# Nanobody edits against a C-type lectin domain-containing protein

The target is a C-type lectin domain-containing protein from Percomorphaceae, possibly a single domain of it.

Target sequence: MDVVRWRAGDQVFLGIRAIVVGEEKTWEEALEYCREHHDDLASVVSETEMMLIQRELRKHNTTEHVWIGLRFLSQDWLWVDGQEMDYEAWGEGGKPLCPHPKMKCGALQVTGGSLSVWEAHDCEERRNFICY

Starting nanobody, numbered sequentially along the chain: QVQLQESGGGLVQPGGSLRLSCIASGRGSSRLALGWFRQVPGKERTFVSGISWSGREAYYVNSVKGRFTISRDRAKNTVYLQMNSLKPEDTAVYYCAAKDRSTNQQYWGQGTQVTVSS

Modelled complex:
């Protein structure tokens, strides 16, 4: 399913596809997989993208949280694909400013269609994930 | 406010080559999805080619596959369209297009004329 669309007159240009990967991997393994086989571990940059991604997740049996390209590096959270973090959807407790050393990777809560949140999780946990 | 500046259009004989460039500038321009459209007078703009944020995936309309190559230089915030084996039917105004994923805002360049004729 395409998460980015644009128009020229009445035409719709299909952009980036969100791909749910059914294999469970650590965050680093998921990143490597996406960069080898697709584009990158997915970023979520708007509520519209969140909703489209959750609708795609509904079609799959996944872990309760899936890896996304959210990583704590250089004293802040960033998208590994280089997208700016204007949209934020942190869970209750907010953005972790000093996350535990093992909790430096971001995962998206799977809801199957509702707006959702992301949370810091242990990078070594094995989870399904989303590539773009 | 993103601004797109195109260059590289011109007149060329059939079988010739041109390289189009589009420089994106302004706040948030480094995160844009970029592509090329073209328009023949009296018709709607049609998709030609697009490129993913990372530059790893390129998309083409069937009529240009194997002849056109899109590429991206993220450091220069520039997308290129290398057009080889040009045909008269490639004659059009070519537009650089950008989409901001976070706002869904669409941006267009001013267009550059490509004319392929003997």
């Amino acid at each position: 399913m395409d998460v980015v669309r644009w128009r020229a007159g009445d035409q719709v240009f299909l952009g980036i596809r969100a791909i749910v990967v059914g294999e469970e991997k650590t965050w680093e393994e998921a990143l490597e997989y996406c960069r080898e086989h697709h584009d990158d571990l997915a970023s979520v940059v708007s509520e519209t993208e969140m909703m489209l991604i959750q609708r795609e997740l509904r079609k799959h049996n996944t872990t309760e949280h899936v890896w996304i390209g959210l990583r704590f590096l250089s004293q802040d959270w960033l998208w590994v694909d280089g997208q700016e973090m204007d949209y934020e959807a942190w869970g209750e407790g907010g953005k972790p400013l000093c996350p535990h050393p093992k909790m430096k990777c971001g995962a998206l809560q799977v809801t199957g269609g509702s707006l959702s949140v992301w949370e810091a999780h242990d990078c070594e946990e094995r989870r399904n994930f989303i590539c773009y | 406010q993103v601004q797109l500046q195109e260059s590289g259009g011109g007149l060329v004989q059939p079988g010739g080559s041109l390289r189009l460039s589009c420089i994106a500038s302004g706040r948030g321009s480094s995160r844009l999805a970029l592509g090329w459209f073209r328009q023949v007078p009296g018709k709607e703009r049609t998709f030609v080619s697009g490129i993913s944020w990372s530059g790893r995936e390129a998309y083409y309309v069937n009529s240009v596959k194997g002849r056109f190559t899109i590429s991206r230089d993220r450091a220069k915030n520039t997308v290129y369209l290398q057009m080889n084996s040009l045909k008269p039917e490639d004659t059009a105004v070519y537009y650089c297009a950008a989409k901001d994923r976070s706002t869904n805002q669409q941006y267009w360049g001013q267009g550059t004329q490509v004319t392929v004729s003997s």

Nothing here rests on measurement: every structure and every effect on binding is a prediction.

## Design 1: Ser102Arg

Ser102Arg, in CDR3, leaves predicted binding essentially unchanged. Neither version of the nanobody can be placed reliably on the target, so there are no contacts to compare. The starting sequence remains the reference.

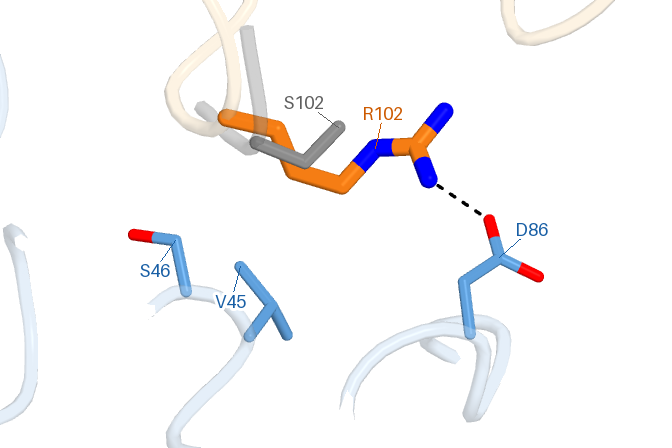
Ser102Arg near target Val45, Ser46 and Asp86, with the old side chain gray, the new one orange and target residues blue. These views use one predicted model apiece and draw its polar contacts as dashes; a bond that most other predictions lack is treated as absent in the text.

## Design 2: Ala33Glu, Ser54Pro, Glu57Tyr and Lys99Leu

With Ala33Glu in CDR1, Ser54Pro and Glu57Tyr in CDR2, and Lys99Leu in CDR3, predicted affinity increases greatly. A defined binding mode emerges. Glu33 lies against target Trp6, and Leu99 against target Val4 and Trp6. Pro54 meets target Asp39, while Tyr57 covers both that aspartate and target Ile16.

Leucine plausibly suits its nonpolar neighbors better than lysine, and tyrosine avoids putting a negative charge beside an aspartate. No single edit can take the credit, however. All four carry forward in the new reference.

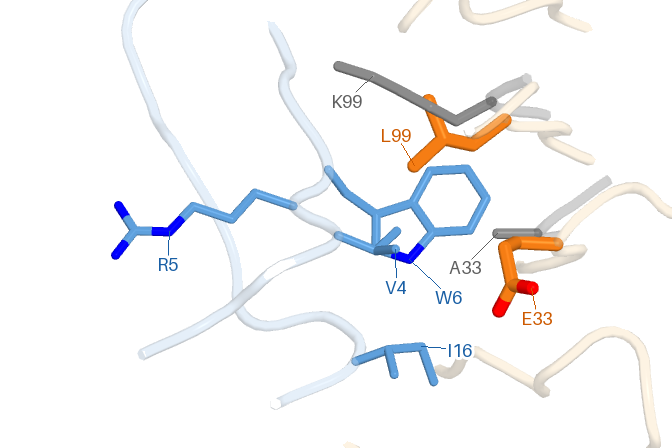
Lys99Leu and Ala33Glu with target Val4, Arg5, Trp6 and Ile16.

## Design 3: Trp53Ser

Trp53Ser, in CDR2, is predicted to bind better. The tryptophan rests on target Gln83 and hydrogen-bonds to the backbone of target Asp81, whereas serine only grazes them. The binder's Arg31 also loses its hydrogen bond to the backbone of target Gly82.

These losses do not explain the gain, though a small side chain may let the loop settle more comfortably. This design becomes the reference.

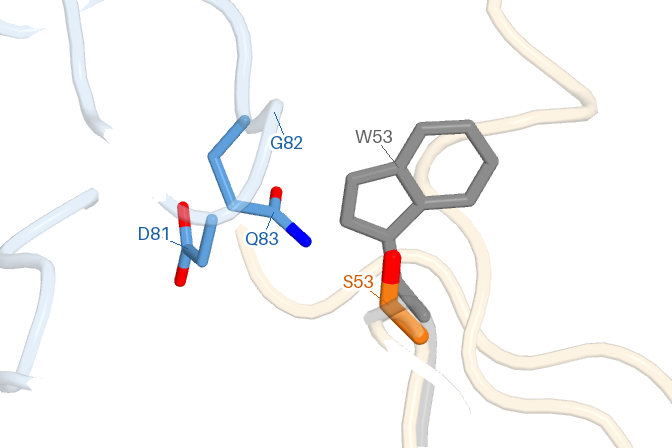
Trp53Ser beside target Asp81, Gly82 and Gln83.

## Design 4: Arg31His

Computed binding stays about level with Arg31His, in CDR1. Both residues lie along target Gln83 and Glu84 and hydrogen-bond to Gln83 through their own backbone. Histidine replaces arginine's salt bridge to Glu84 with a hydrogen bond, and adds contact with target Gly82, including a bond to its backbone. The exchange appears roughly even, and the reference keeps Arg31.

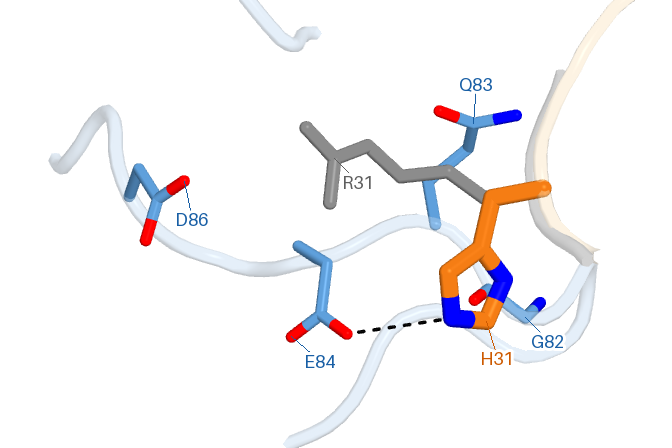
Arg31His with target Gly82, Gln83, Glu84 and Asp86.

## Design 5: Leu99Gln

Leu99Gln, in CDR3, makes a much poorer predicted binder. Leucine sits against target Trp6, but glutamine contacts target Phe13 instead. The binder's Glu33 loses its packing on target Val4, and its Gln106 that on target Trp6 and Arg7. A polar amide probably fits this hydrophobic patch badly and unsettles its neighbors. Leu99 stays.

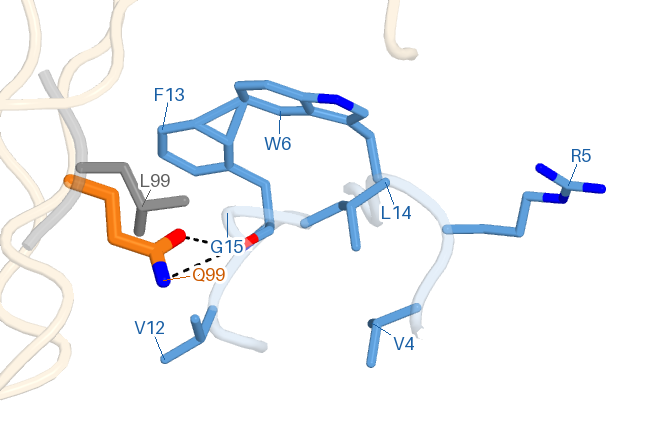
Leu99Gln among target residues including Val4, Trp6 and Phe13.

## Design 6: Ser53Asn

With Ser53Asn, in CDR2, predicted affinity decreases sharply. Like serine, asparagine makes only glancing contact with target Asp81 and Gln83, so the contacts offer no explanation. Serine's advantage over both asparagine and tryptophan is consistent with a preference for a small residue, and it is retained.

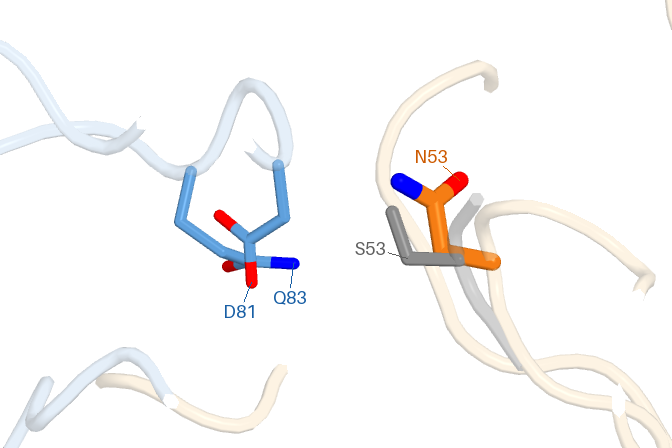
Ser53Asn beside target Asp81 and Gln83.

## Design 7: Gln106Trp

Computed binding goes down steeply with Gln106Trp, in CDR3. Glutamine lies against target Trp6 and Arg7 and hydrogen-bonds to the Arg7 backbone. With tryptophan, the nanobody has no dependable placement. A rigid indole may be unable to reproduce the slender amide's fit along this target strand. The reference is unchanged.

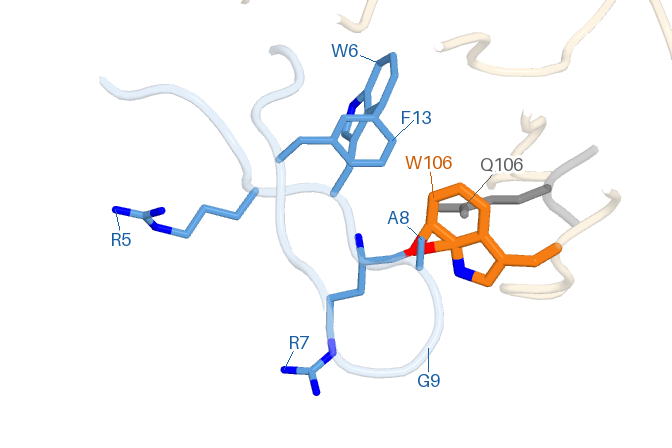
Gln106Trp with target residues including Trp6, Arg7 and Phe13.

## Design 8: Ser53Trp, Pro54Ser, Leu99His and Asp100Leu

Combining Ser53Trp and Pro54Ser in CDR2 with Leu99His and Asp100Leu in CDR3 greatly reduces predicted binding. The nanobody shifts on the target. Position 53 now brushes target Asp39 rather than Asp81 and Gln83. Ser54 hydrogen-bonds to Asp39 but lacks proline's contact with Asp81. His99 still meets target Trp6, and neither residue at position 100 makes a lasting contact.

Elsewhere, the binder's Arg31 trades its salt bridge with target Glu84 for a hydrogen bond to the Asp81 backbone. Glu33 moves from target Val4 to Ile16, and Tyr57 reaches target Arg17. The new contacts apparently fail to compensate, but the cost cannot be divided among the edits. None is kept.

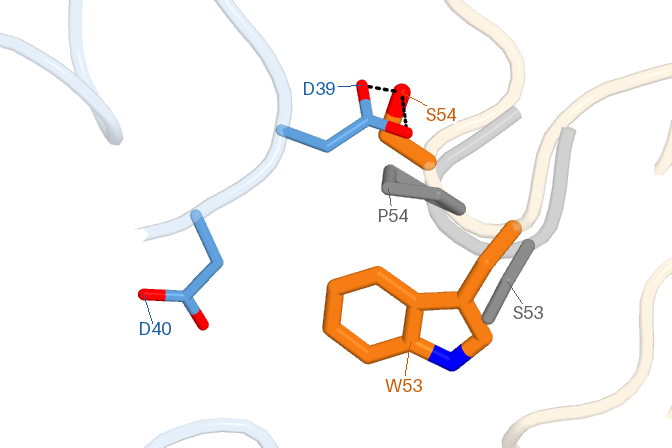
Pro54Ser and Ser53Trp near target Asp39 and Asp40, with the old binder laid onto the variant's pose.

## Design 9: Gly35Glu, Arg56His, Tyr57Leu and Arg101Lys

The design carrying Gly35Glu in CDR1, Arg56His and Tyr57Leu in CDR2, and Arg101Lys in CDR3 is predicted to bind far worse. Its position on the target is uncertain, so only the reference contacts offer clues.

There, Arg56 hydrogen-bonds with target Asp39 and forms a salt bridge to Asp40, despite the nearby positive charge of target Arg35. Arg101 lies against target Val4, Val45 and Tyr132, hydrogen-bonds to Ser43, and pairs with Glu49 and Asp81. Histidine lacks arginine's reach, and lysine lacks its broad hydrogen-bonding head. Leu57 also removes the ring covering target Ile16 and Asp39, while Glu35 adds bulk and charge near target Trp6. Any of these could contribute, and all are dropped.

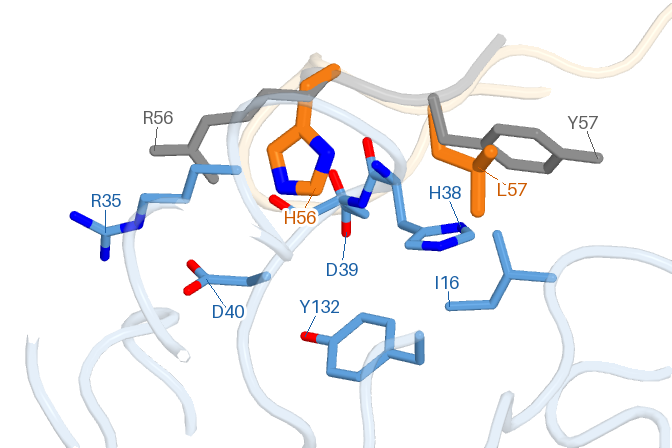
Arg56His and Tyr57Leu near target Ile16, Arg35, Asp39 and Asp40, with the variant laid onto the reference pose.

## Design 10: Gly28Tyr, Pro54Leu, Arg56Lys and Ala98Pro

Predicted affinity decreases greatly under Gly28Tyr in CDR1, Pro54Leu and Arg56Lys in CDR2, and Ala98Pro in CDR3. No reliable binding mode remains. In the reference, Gly28 just skims target Glu84 and Ala98 target Trp6, while Pro54 and Arg56 engage the acidic surface around target Asp39. Removing a glycine and exchanging prolines could reshape the loops, although the cause is not isolated. The reference stands.

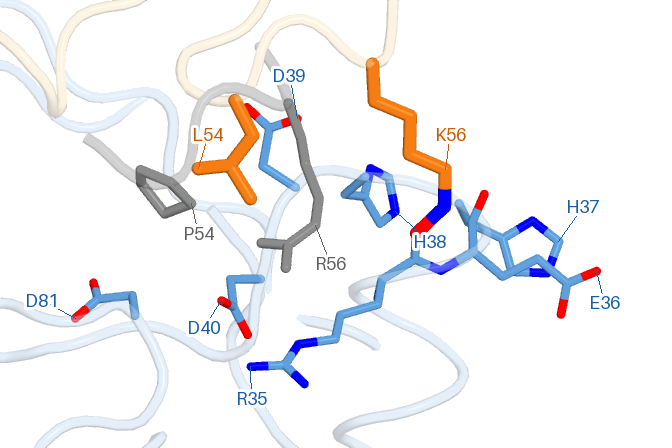
Arg56Lys and Pro54Leu with target residues including Arg35, Asp39, Asp40 and Asp81.

## Design 11: Gly35Val

Gly35Val, in CDR1, yields a far poorer predicted binder. Glycine makes only slight contact with target Trp6, and with valine the complex is no longer well defined. The absence of a side chain may be what leaves room for the target's indole ring. Gly35 stays.

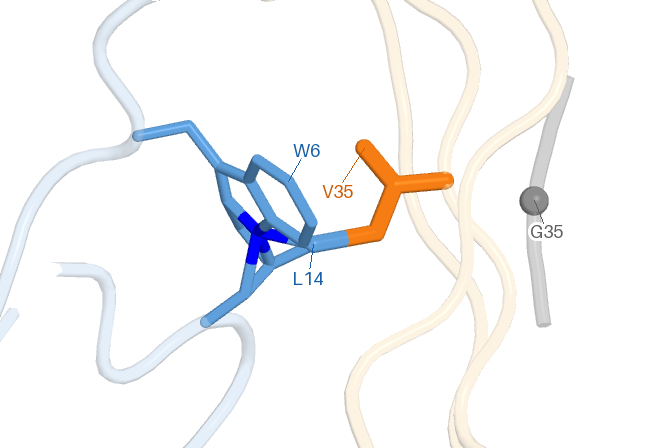
Gly35Val beside target Trp6 and Leu14.

## Design 12: Arg27Tyr, Pro54Ile, Arg56Lys and Tyr57Arg

With Arg27Tyr in CDR1 and Pro54Ile, Arg56Lys and Tyr57Arg in CDR2, computed binding goes down substantially. Position 27 has no persistent contact either way. Ile54 keeps target Asp81 but loses Asp39. Lys56 still touches Asp39, without arginine's hydrogen bonds or its salt bridge to target Asp40. Arg57 gives up target Ile16, contacting Tyr132 and the backbone of Arg17 instead.

The binder's Ser53 and Arg101 gain contacts with target Gln83 and Ile16, respectively, but its Phe47 and Tyr59 lose interactions with target Trp6, and Glu33 with Val4. Weakening both the acidic and hydrophobic sites plausibly outweighs the gains. The edits are discarded.

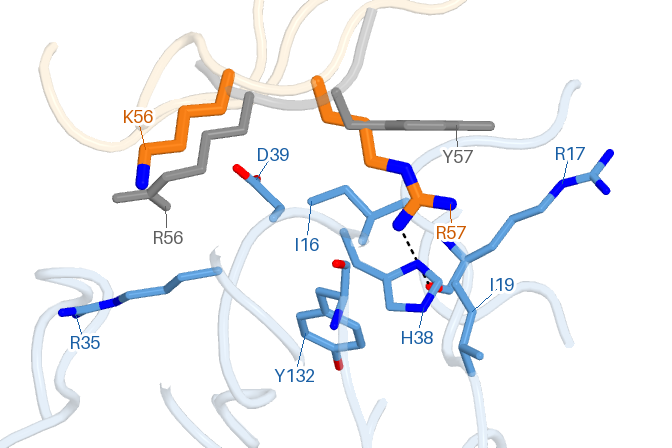
Arg56Lys and Tyr57Arg with target residues including Ile16, Arg17, Asp39 and Tyr132.

## Design 13: Glu33Leu

Predicted binding is strongly reduced by Glu33Leu, in CDR1. Glutamate rests against target Val4 and Trp6, nonpolar partners that might seem to suit leucine, yet the variant has no trustworthy placement. The contacts do not explain this; glutamate's unbranched stem or its charge may matter. Glu33 is retained.

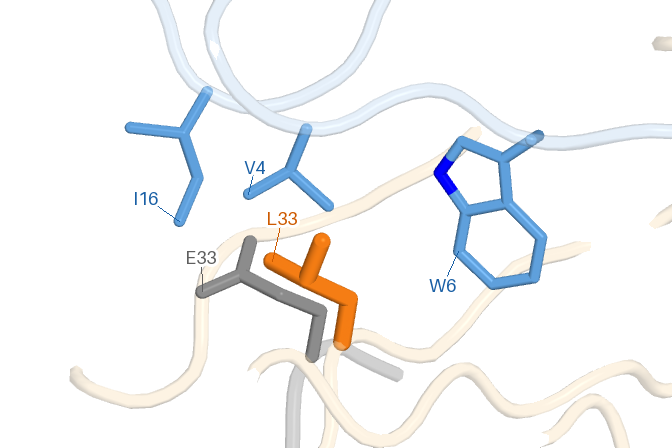
Glu33Leu with target Val4, Trp6 and Ile16.

## Design 14: Ser102Arg

On the current reference, Ser102Arg increases predicted affinity. Serine touches only target Val45. Arginine keeps that contact, extends to target Glu84 and Asp86, and forms a salt bridge with Asp86. The binder's Arg31, Phe47 and Tyr59 gain packing on target Gly82, Leu14 and Trp6, respectively, while Glu33 leaves Val4.

A long, positive side chain suits this acidic loop. The same edit is neutral in Design 1, which suggests that it helps only once the nanobody is well positioned. This design becomes the reference.

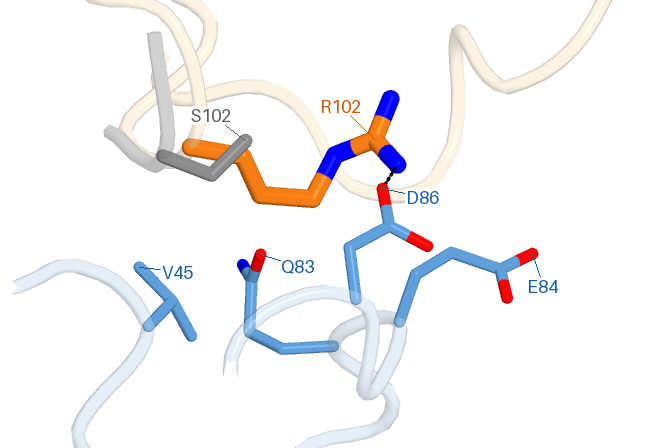
Ser102Arg with target Val45, Gln83, Glu84 and Asp86.

## Design 15: Leu99Ala

Leu99Ala, in CDR3, is predicted to bind much worse. Leucine spans target Val4 and Trp6, whereas alanine reaches only Trp6. The binder's Phe47 and Tyr59 lose packing on target Leu14, and Tyr59 also on Trp6. Its Glu33 gains a salt bridge with target Arg5, but its Glu44 approaches the like-charged target Asp10. Taken with the glutamine result, this suggests that position 99 needs both bulk and nonpolar character. Leu99 stays.

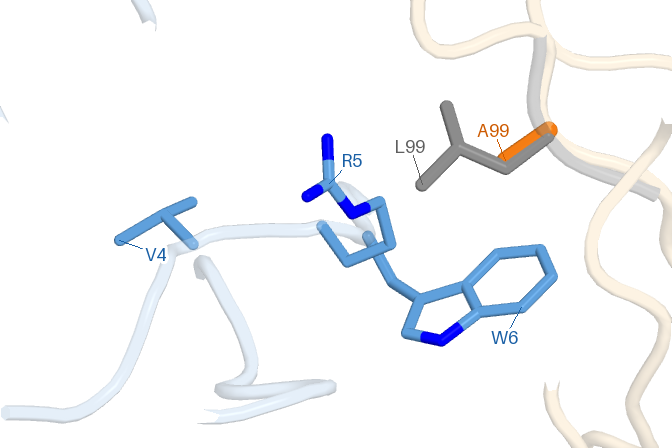
Leu99Ala with target Val4, Arg5 and Trp6.

## Design 16: Gly35Glu

Tested alone, Gly35Glu in CDR1 sends computed binding far down. Where glycine lightly touches target Trp6, glutamate leaves the nanobody without a defined placement. Since nonpolar valine fares similarly, crowding is a likelier explanation than charge alone. The reference keeps glycine.

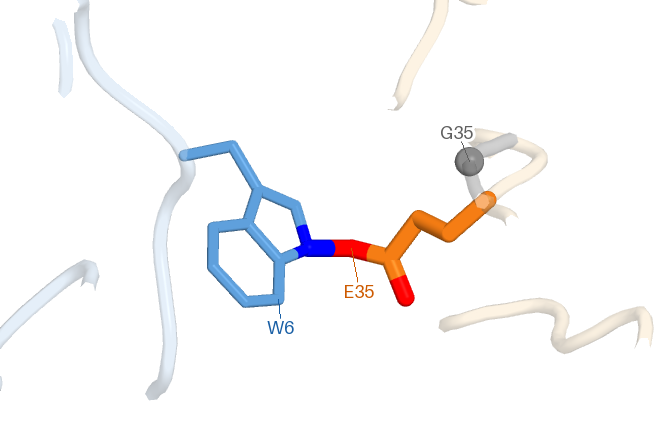
Gly35Glu beside target Trp6.

## Design 17: Arg31Asn, Glu33Gln, Arg56Asn and Arg101Asn

Arg31Asn and Glu33Gln in CDR1, Arg56Asn in CDR2 and Arg101Asn in CDR3 together give a much poorer predicted binder. No binding mode can be assigned with confidence. In the reference, Arg31 pairs with target Glu84, Arg56 with Asp39 and Asp40, and Arg101 with Glu49 and Asp81, while Glu33 touches target Ile16. Short, neutral asparagines cannot make those salt bridges, a likely cause, although individual effects are unresolved. These edits are not kept.

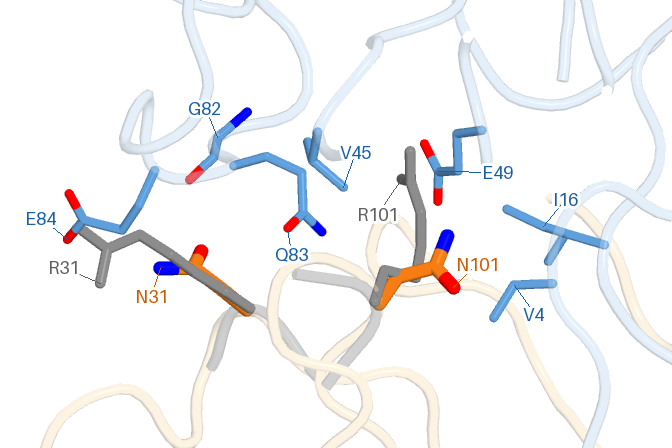
Arg101Asn and Arg31Asn near target Val45, Glu49 and Glu84, with the variant laid onto the reference pose.

## What the predictions favor

Design 14 is the best overall, carrying Ala33Glu, Trp53Ser, Ser54Pro, Glu57Tyr, Lys99Leu and Ser102Arg. It is predicted to bind far better than the starting nanobody, with a confidently modelled interface.

Final sequence: QVQLQESGGGLVQPGGSLRLSCIASGRGSSRLELGWFRQVPGKERTFVSGISSPGRYAYYVNSVKGRFTISRDRAKNTVYLQMNSLKPEDTAVYYCAALDRRTNQQYWGQGTQVTVSS

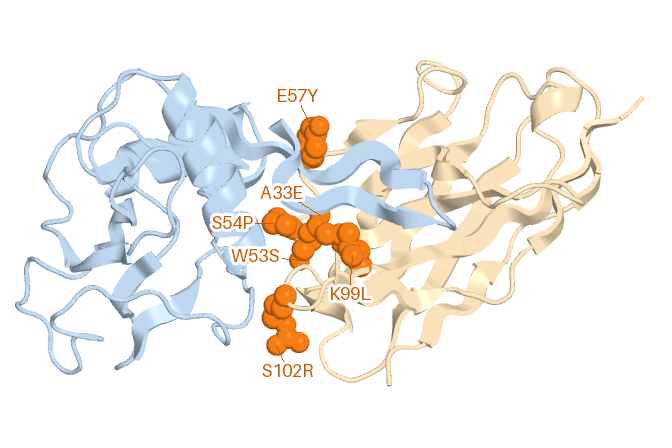
The final complex, with the target pale blue, the binder pale orange and side chains that differ from the start as orange spheres.

The predictions favor close packing around target Trp6 and its neighbors Val4, Phe13, Leu14 and Ile16. The binder supplies this through Leu99, Ala97 and the aromatic Phe37, Phe47, Tyr57 and Tyr59. Gly35 appears to leave the necessary room, and Gln106 adds a hydrogen bond to the backbone of target Arg7.

On the target's acidic surfaces, they favor long, positive side chains: binder Arg56 at Asp39 and Asp40, Arg101 at Glu49 and Asp81, and Arg102 at Asp86. Only the last is supported by an isolated edit. Opposite target Glu84, binder position 31 accepts arginine or histidine. Binder Ser52 and Pro54 complete the contact with target Asp39.

In the binder, the predictions argue against adding a side chain at 35, enlarging Ser53, making Leu99 small or polar, or placing leucine at 33 or tryptophan at 106.